Researcher: The starting design is a nanobody against a DUF1871 domain-containing protein, possibly just one domain of it.

Target: MKTEEILTRIINAWDPLALLAGGAPSNEYDIEIKVICKQVNAATNETQIAQIIYTTFREKTGIELNLLSCLKCAFIVVQEIKGNQQ

Starting nanobody: EVQLVESGGGLVQPGGSLRLSCAASDYIPNIFWMGWYRQAPGKGREFVAAILVIGRTVYADSVKGRFTISRDNSKNTVYLQMNSLRAEDTAVYYCAAIDSRDGGKIYWGQGTQVTVSS

Computed backbone of the complex, before any changes:
Amino acid sequence: MKTEEILTRIINAWDPLALLAGGAPSNEYDIEIKVICKQVNAATNETQIAQIIYTTFREKTGIELNLLSCLKCAFIVVQEIKGNQQ
Amino acid sequence: EVQLVESGGGLVQPGGSLRLSCAASDYIPNIFWMGWYRQAPGKGREFVAAILVIGRTVYADSVKGRFTISRDNSKNTVYLQMNSLRAEDTAVYYCAAIDSRDGGKIYWGQGTQVTVSS
Repeated sequence: MKTEEILTRIINAWDPLALLAGGAPSNEYDIEIKVICKQVNAATNETQIAQIIYTTFREKTGIELNLLSCLKCAFIVVQEIKGNQQ
Repeated sequence: EVQLVESGGGLVQPGGSLRLSCAASDYIPNIFWMGWYRQAPGKGREFVAAILVIGRTVYADSVKGRFTISRDNSKNTVYLQMNSLRAEDTAVYYCAAIDSRDGGKIYWGQGTQVTVSS
């Protein structure tokens, strides 16, 4: 499974701005997902991913996400990426 | 208590235009976005459009190219410019504001009727 597919599933399920629950099109977070995906690889740790998520959403939406929420998402992302390496 | 007050609804012929306004009664400090929903008789409420704090806009596919959401400089008032109106746009239009608290709490307006009829 490609990293972009992993990020899409995790970020859409998280729905940090309640946009998808609110009825926005399912691809609304694709801008953020693509920017995050370019900065994430197998060596990127949870702290780095959390910061990438926070910064990307601030830049693309103007929203400063809760950093603990970003870190929680980052742990799930790293777990999924490591699972695909096996 | 934050209240949203819509205005601008009315009766219009097909192909016509209306502009809806929604004013918040008080500042909402942790808003994710404001937007518009609509509900036709016998149907569920459907998403129409949203505007994020930096001005990024989101539209339902059914209204893209015809409706434009915008916001004033205070960010307490949003507008929905509805052009090329069709009979299927007939509905009660609700303003909504989505707060970051409690996982996206939604504040609803009272609704304003839009009727597109010959």

How does it sit?

Modeller: All structures and binding outcomes here come from computation, not measurement. Numbering runs sequentially along each chain, without an antibody scheme.

In CDR1, the binder's F32 rests on target P16, L17 and I63, while W33 hydrogen-bonds to the backbone of L17 and lies against L19 and G22. From the framework, Y37 hydrogen-bonds to the target's G22 backbone, and F47 covers G23 and A24. In CDR2, L52, V53 and I54 line the target stretch from T61 to I63, and V58 meets A24 and E28. The binder's R56 forms salt bridges with target E28 and E32 and hydrogen bonds to the backbones of E28 and K60.

Researcher: The first step is F32L/R56K. What happens?

Modeller: The predicted effect is strongly negative, and no reliable pose emerges. Leucine removes the ring that lay on target P16, L17 and I63. Lysine keeps the charge but lacks arginine's broad guanidinium group, which can reach acids and backbone together. Either loss could be responsible.

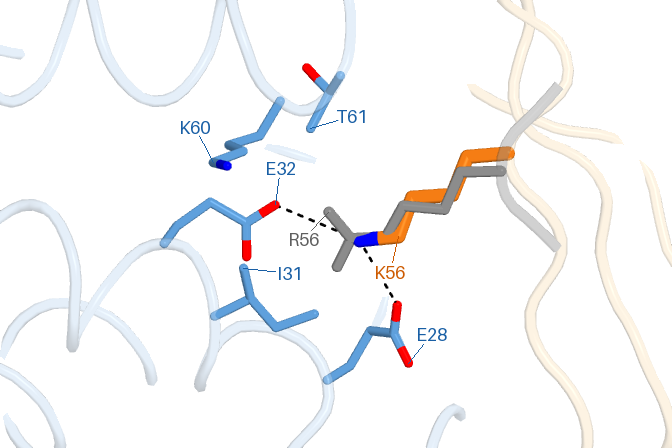
R56K near target E28, E32 and K60, with the old side chain gray, the new one orange and target residues blue. Here and below, any dashes link polar atoms that lie close in one sampled model; only those that persist from model to model count as bonds in the text.

Researcher: What about F32I/V58L/Y59M?

Modeller: It is predicted to bind far worse, with no dependable placement. Position 32 again loses its ring, leucine reshapes the CDR2 contact with target A24 and E28, and methionine replaces a tyrosine that only grazed P25. The starting design remains the running best.

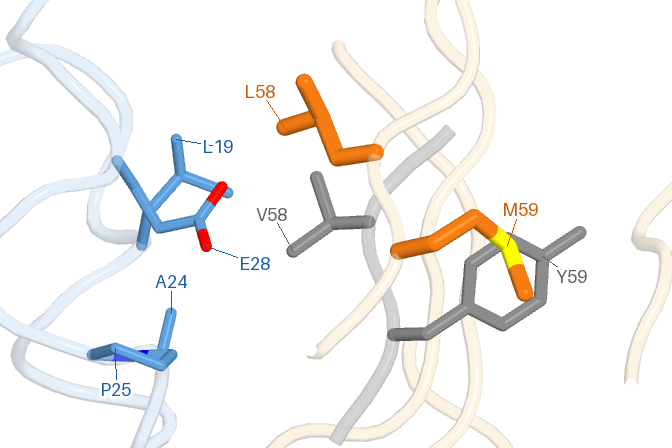
V58L and Y59M with target L19, A24, P25 and E28.

Researcher: And I31L/V58I/I106D?

Modeller: This outperforms the start in silico and becomes the running best. Binder I58 lies against target L19 and E28, where valine met A24 and E28. Isoleucine keeps valine's branching near the backbone and adds a carbon, plausibly helping it reach the hydrophobic L19. Binder position 31 still just brushes target I63, and 106 in CDR3 makes no lasting contact either way. The gain belongs to the substitutions as a set.

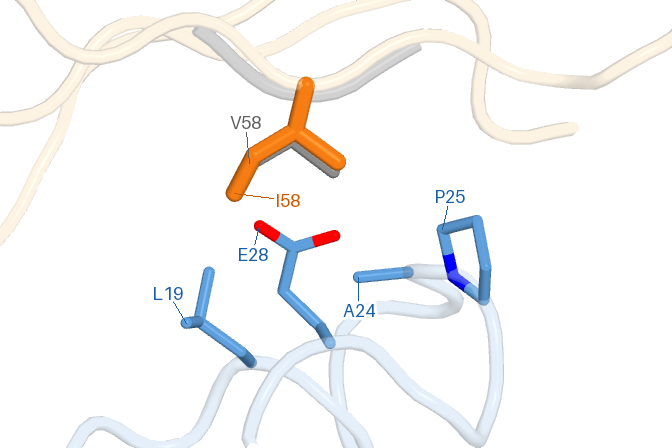
V58I with target L19, A24, P25 and E28.

Researcher: What does D99V/R101L/G104L do on top of that?

Modeller: It is predicted to boost binding, and all three substitutions carry forward. None of these CDR3 positions holds a steady contact with the target before or after. The loop loses charged side chains and a flexible glycine, which might alter its shape, but the contacts don't explain the gain.

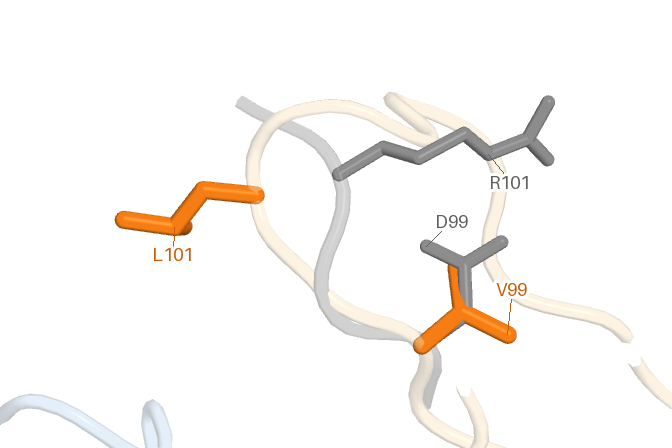
R101L and D99V, with no target residue close enough to be drawn.

Researcher: Next comes I54G/R56Y/I98V.

Modeller: That underperforms badly in silico and yields no trustworthy pose. Glycine removes the side chain resting on target T61 and G62, and tyrosine cannot form salt bridges with E28 and E32. Binder I98 only skimmed target L17 and A18, so the CDR2 changes are the likelier causes.

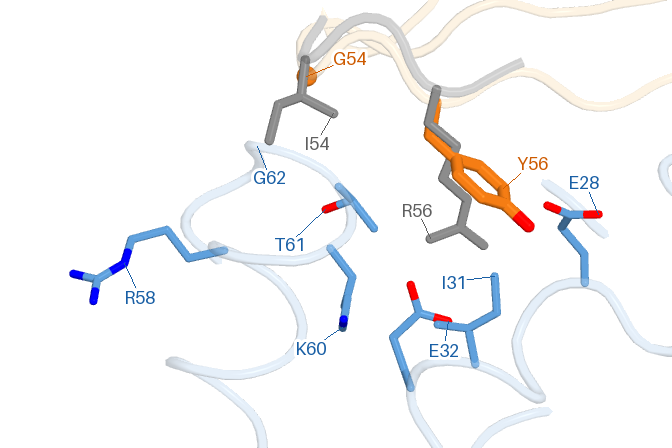
R56Y and I54G laid onto the earlier design's pose, near target E28, E32, T61 and G62.

Researcher: How does W33Y/L52I fare?

Modeller: It is predicted to diminish binding sharply, although a pose survives. Binder Y33 still meets target L19, but its hydrogen bond goes to the backbone of A18, whereas tryptophan's went to L17. I52 touches target T61 as leucine did. The smaller ring and shifted bond may fit less well, though the altered branching at 52 could also contribute.

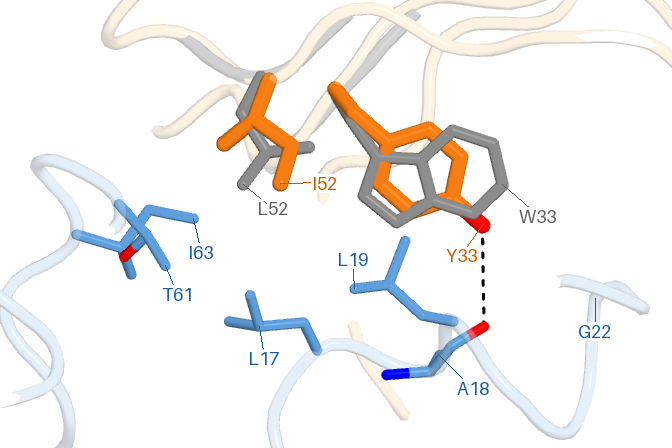
W33Y and L52I with target L17, A18, L19 and T61.

Researcher: What about W33I/R56Q?

Modeller: The predicted effect is heavily negative, and the binder finds no convincing position. Isoleucine has no side-chain donor for the target's L17 backbone. Glutamine can hydrogen-bond, but it is shorter than arginine and has no charge to pair with target E28 and E32.

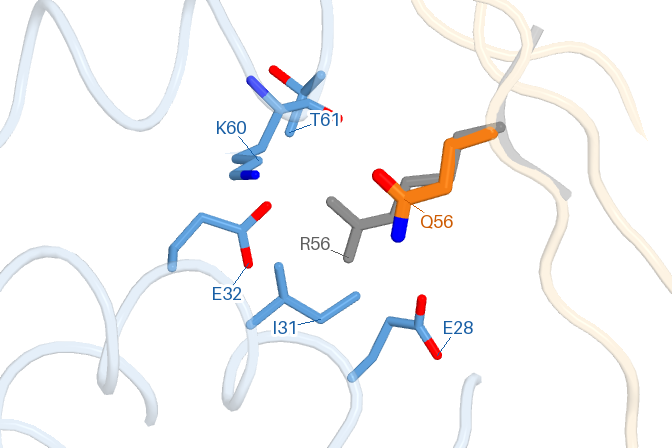
R56Q laid onto the earlier design's pose, near target E28, E32 and K60.

Researcher: And L31V/I58L/I98T?

Modeller: It falls far below the running best in silico, without a reliable pose. Binder residues 31 and 98 were only at the fringe, by target I63 and by L17 and A18. I58 sat against target L19 and E28, and leucine moves its branch point outward. That shape change is a suspect, but the smaller residues at 31 and 98 could also disturb their loops.

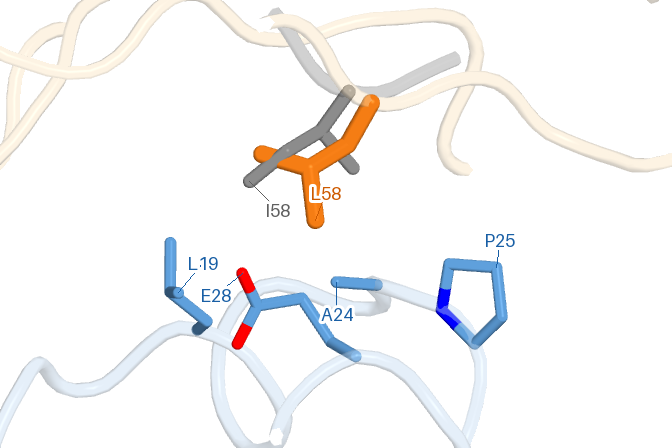
I58L with target L19, A24, P25 and E28.

Researcher: What happens with L31I/F32Y/L104G?

Modeller: Predicted binding is essentially unchanged, so the running best stays. Binder Y32 rests on target L17 and I63 just as phenylalanine does in the running best, suggesting that either aromatic ring serves. The other substitutions restore starting residues: 31 still grazes target I63, and 104 has no steady contact. Neither leucine looks essential here, unless opposing effects cancel.

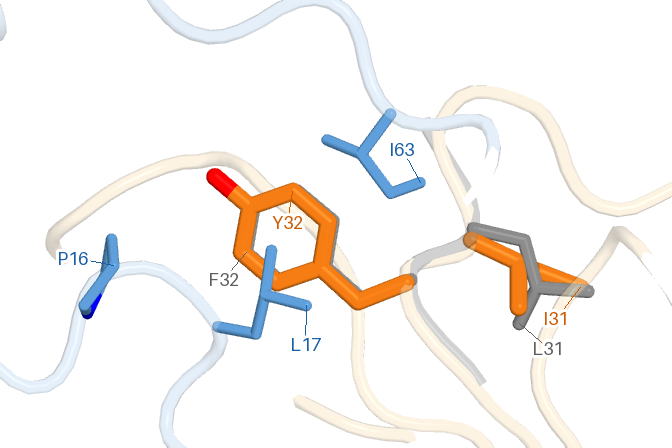
F32Y and L31I with target P16, L17 and I63.

Researcher: Then W33L/R56F/I58H?

Modeller: This is predicted to bind much worse, and no pose is credible. Leucine cannot make tryptophan's hydrogen bond to target L17, phenylalanine offers the target's glutamates no charge, and histidine puts a polar ring where isoleucine met target L19. Their shares of the loss can't be separated.

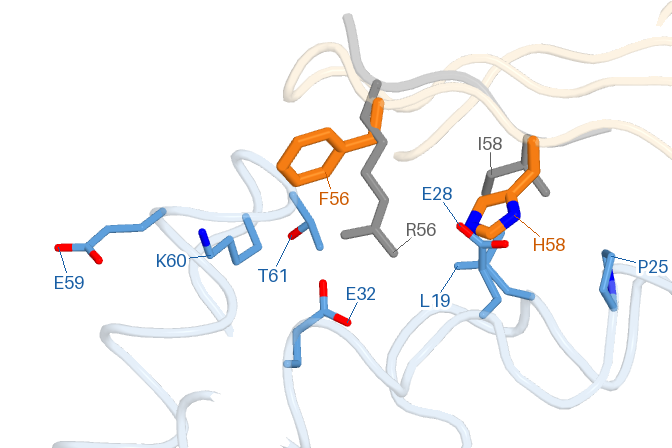
R56F and I58H laid onto the earlier design's pose, near target L19, E28 and E32.

Researcher: How about L31M/F32T/W33M?

Modeller: The step underperforms severely in silico, leaving the placement uncertain. Binder position 31 had little contact to lose, but both neighbouring CDR1 rings disappear. Small, polar threonine would probably cover less of target L17 and I63, and methionine, though hydrophobic enough for L19, cannot donate the bond to L17.

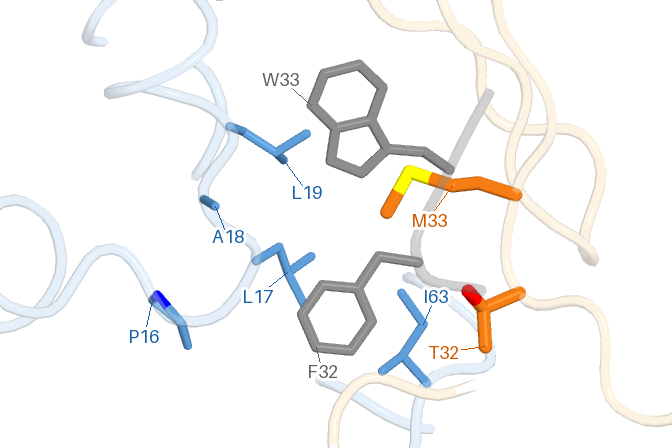
W33M and F32T with target P16, L17, L19 and I63.

Researcher: What does N30G/S100N do?

Modeller: The predicted effect is positive, and this becomes the running best. Neither binder position 30 in CDR1 nor 100 in CDR3 contacts the target steadily, before or after. Elsewhere, the binder's L104 now settles against target A18. Glycine and asparagine both accommodate unusual backbone angles, so the loops may adjust to allow this, but that is an inference, and neither substitution is isolated.

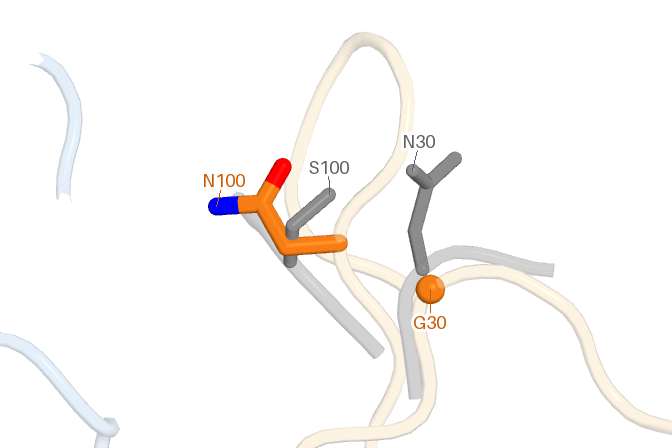
N30G and S100N, with no target residue near enough to be drawn.

Researcher: And W33G/Y59E?

Modeller: It is predicted to diminish binding greatly, with no dependable pose. Glycine removes the whole indole, which bonded to target L17 and covered L19. Glutamate replaces a marginal contact with target P25 and adds negative charge facing an already acidic site. Losing tryptophan is probably the larger cost.

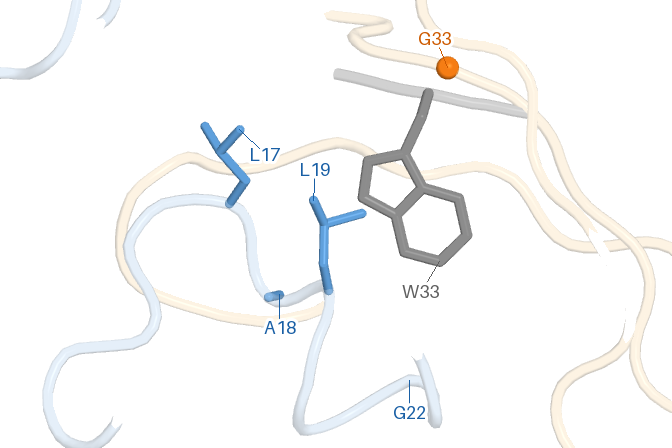
W33G with target L17, A18, L19 and G22.

Researcher: What about L52Y/I54V?

Modeller: The variant is predicted to bind far worse and has no clear placement. Both binder residues lay against target T61, with I54 also reaching G62. Tyrosine may be too bulky there, while valine shortens the contact. With R56 and the CDR1 rings intact, the result suggests that this part of CDR2 matters too.

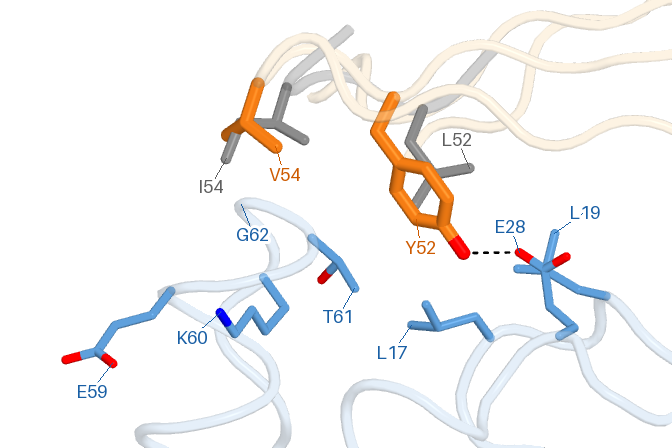
L52Y and I54V with target K60, T61 and G62.

Researcher: How does F32I/I54L/R56Y compare?

Modeller: It underperforms by a wide margin in silico, with no reliable pose. The binder gives up its ring on target L17 and I63, changes shape against T61 and G62, and loses the charge that paired with E28 and E32. Little can be concluded about leucine at 54 amid those other losses.

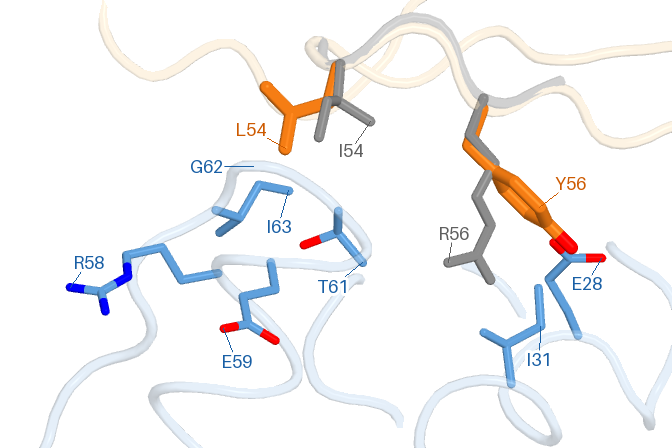
R56Y and I54L laid onto the earlier design's pose, near target E28, T61, G62 and I63.

Researcher: And I54G/I58L?

Modeller: The predicted effect is negative, though the binder keeps a pose. G54 trades side-chain packing on target T61 and G62 for a backbone-to-backbone hydrogen bond with T61. L58 keeps target L19 and E28 and adds A24. Binder W33 also picks up target G22, and L52 picks up L19.

However, binder V53 loses target G62, and R56 loses its hydrogen bonds to the E28 and K60 backbones. CDR2 appears to shift, and the new contacts seem not to repay the loosened arginine.

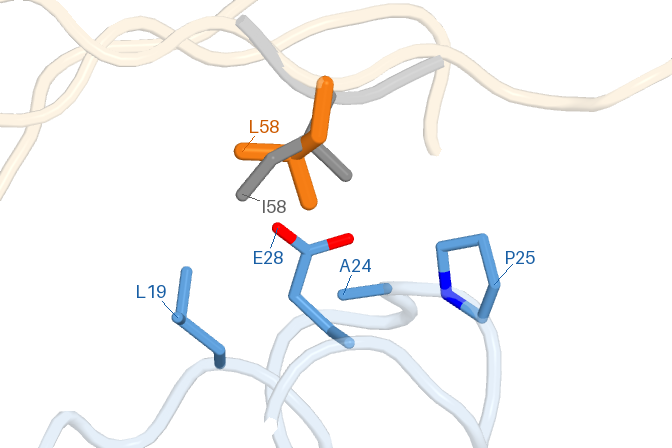
I58L alongside target L19, A24, P25 and E28.

Researcher: What happens with I54Y/R56H/Y59R?

Modeller: It is predicted to bind much worse, and no convincing pose forms. Tyrosine may crowd target T61 and G62. Histidine is short and mostly neutral, a poor stand-in for arginine at target E28 and E32. The new arginine at 59, where tyrosine only brushed target P25, does not rescue the design.

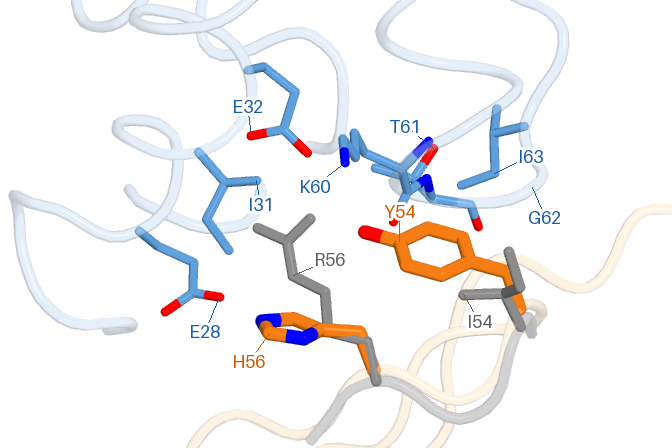
R56H and I54Y laid onto the earlier design's pose, near target E28, E32, T61 and G62.

Researcher: Which design is best overall?

Modeller: The one carrying N30G/I31L/V58I/D99V/S100N/R101L/G104L/I106D. It is predicted to bind far better than the start, with a confidently modelled interface.

Final nanobody: EVQLVESGGGLVQPGGSLRLSCAASDYIPGLFWMGWYRQAPGKGREFVAAILVIGRTIYADSVKGRFTISRDNSKNTVYLQMNSLRAEDTAVYYCAAIVNLDGLKDYWGQGTQVTVSS

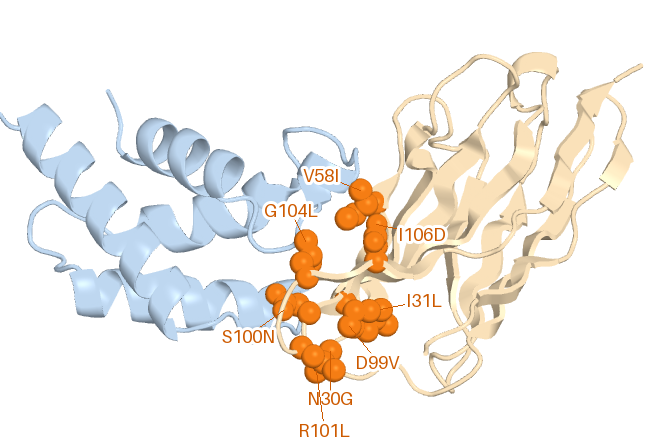
The whole final complex, with the target pale blue, the binder pale orange and side chains that differ from the start as orange spheres.

Researcher: So what does this target want from a binder?

Modeller: The predictions favor arginine at binder position 56, facing target E28 and E32, and tryptophan at 33, bonding to the L17 backbone and covering L19. Position 32 suits an aromatic ring, phenylalanine or tyrosine, over target L17 and I63. In CDR2, they favor aliphatic L52, V53 and I54 along target T61 to I63, with isoleucine at 58 against L19 and E28. Framework Y37 and F47 cover target G22 to A24 but were never varied. The predicted gains come from steps that keep this core while changing position 58 or peripheral CDR1 and CDR3 residues, with L104 ending up on target A18.

The predictions argue against replacing R56, even with lysine, replacing W33, removing the ring at 32, reshaping 52 or 54, and placing leucine or histidine at 58. Every step combines substitutions, so these preferences are inferred from patterns across variants.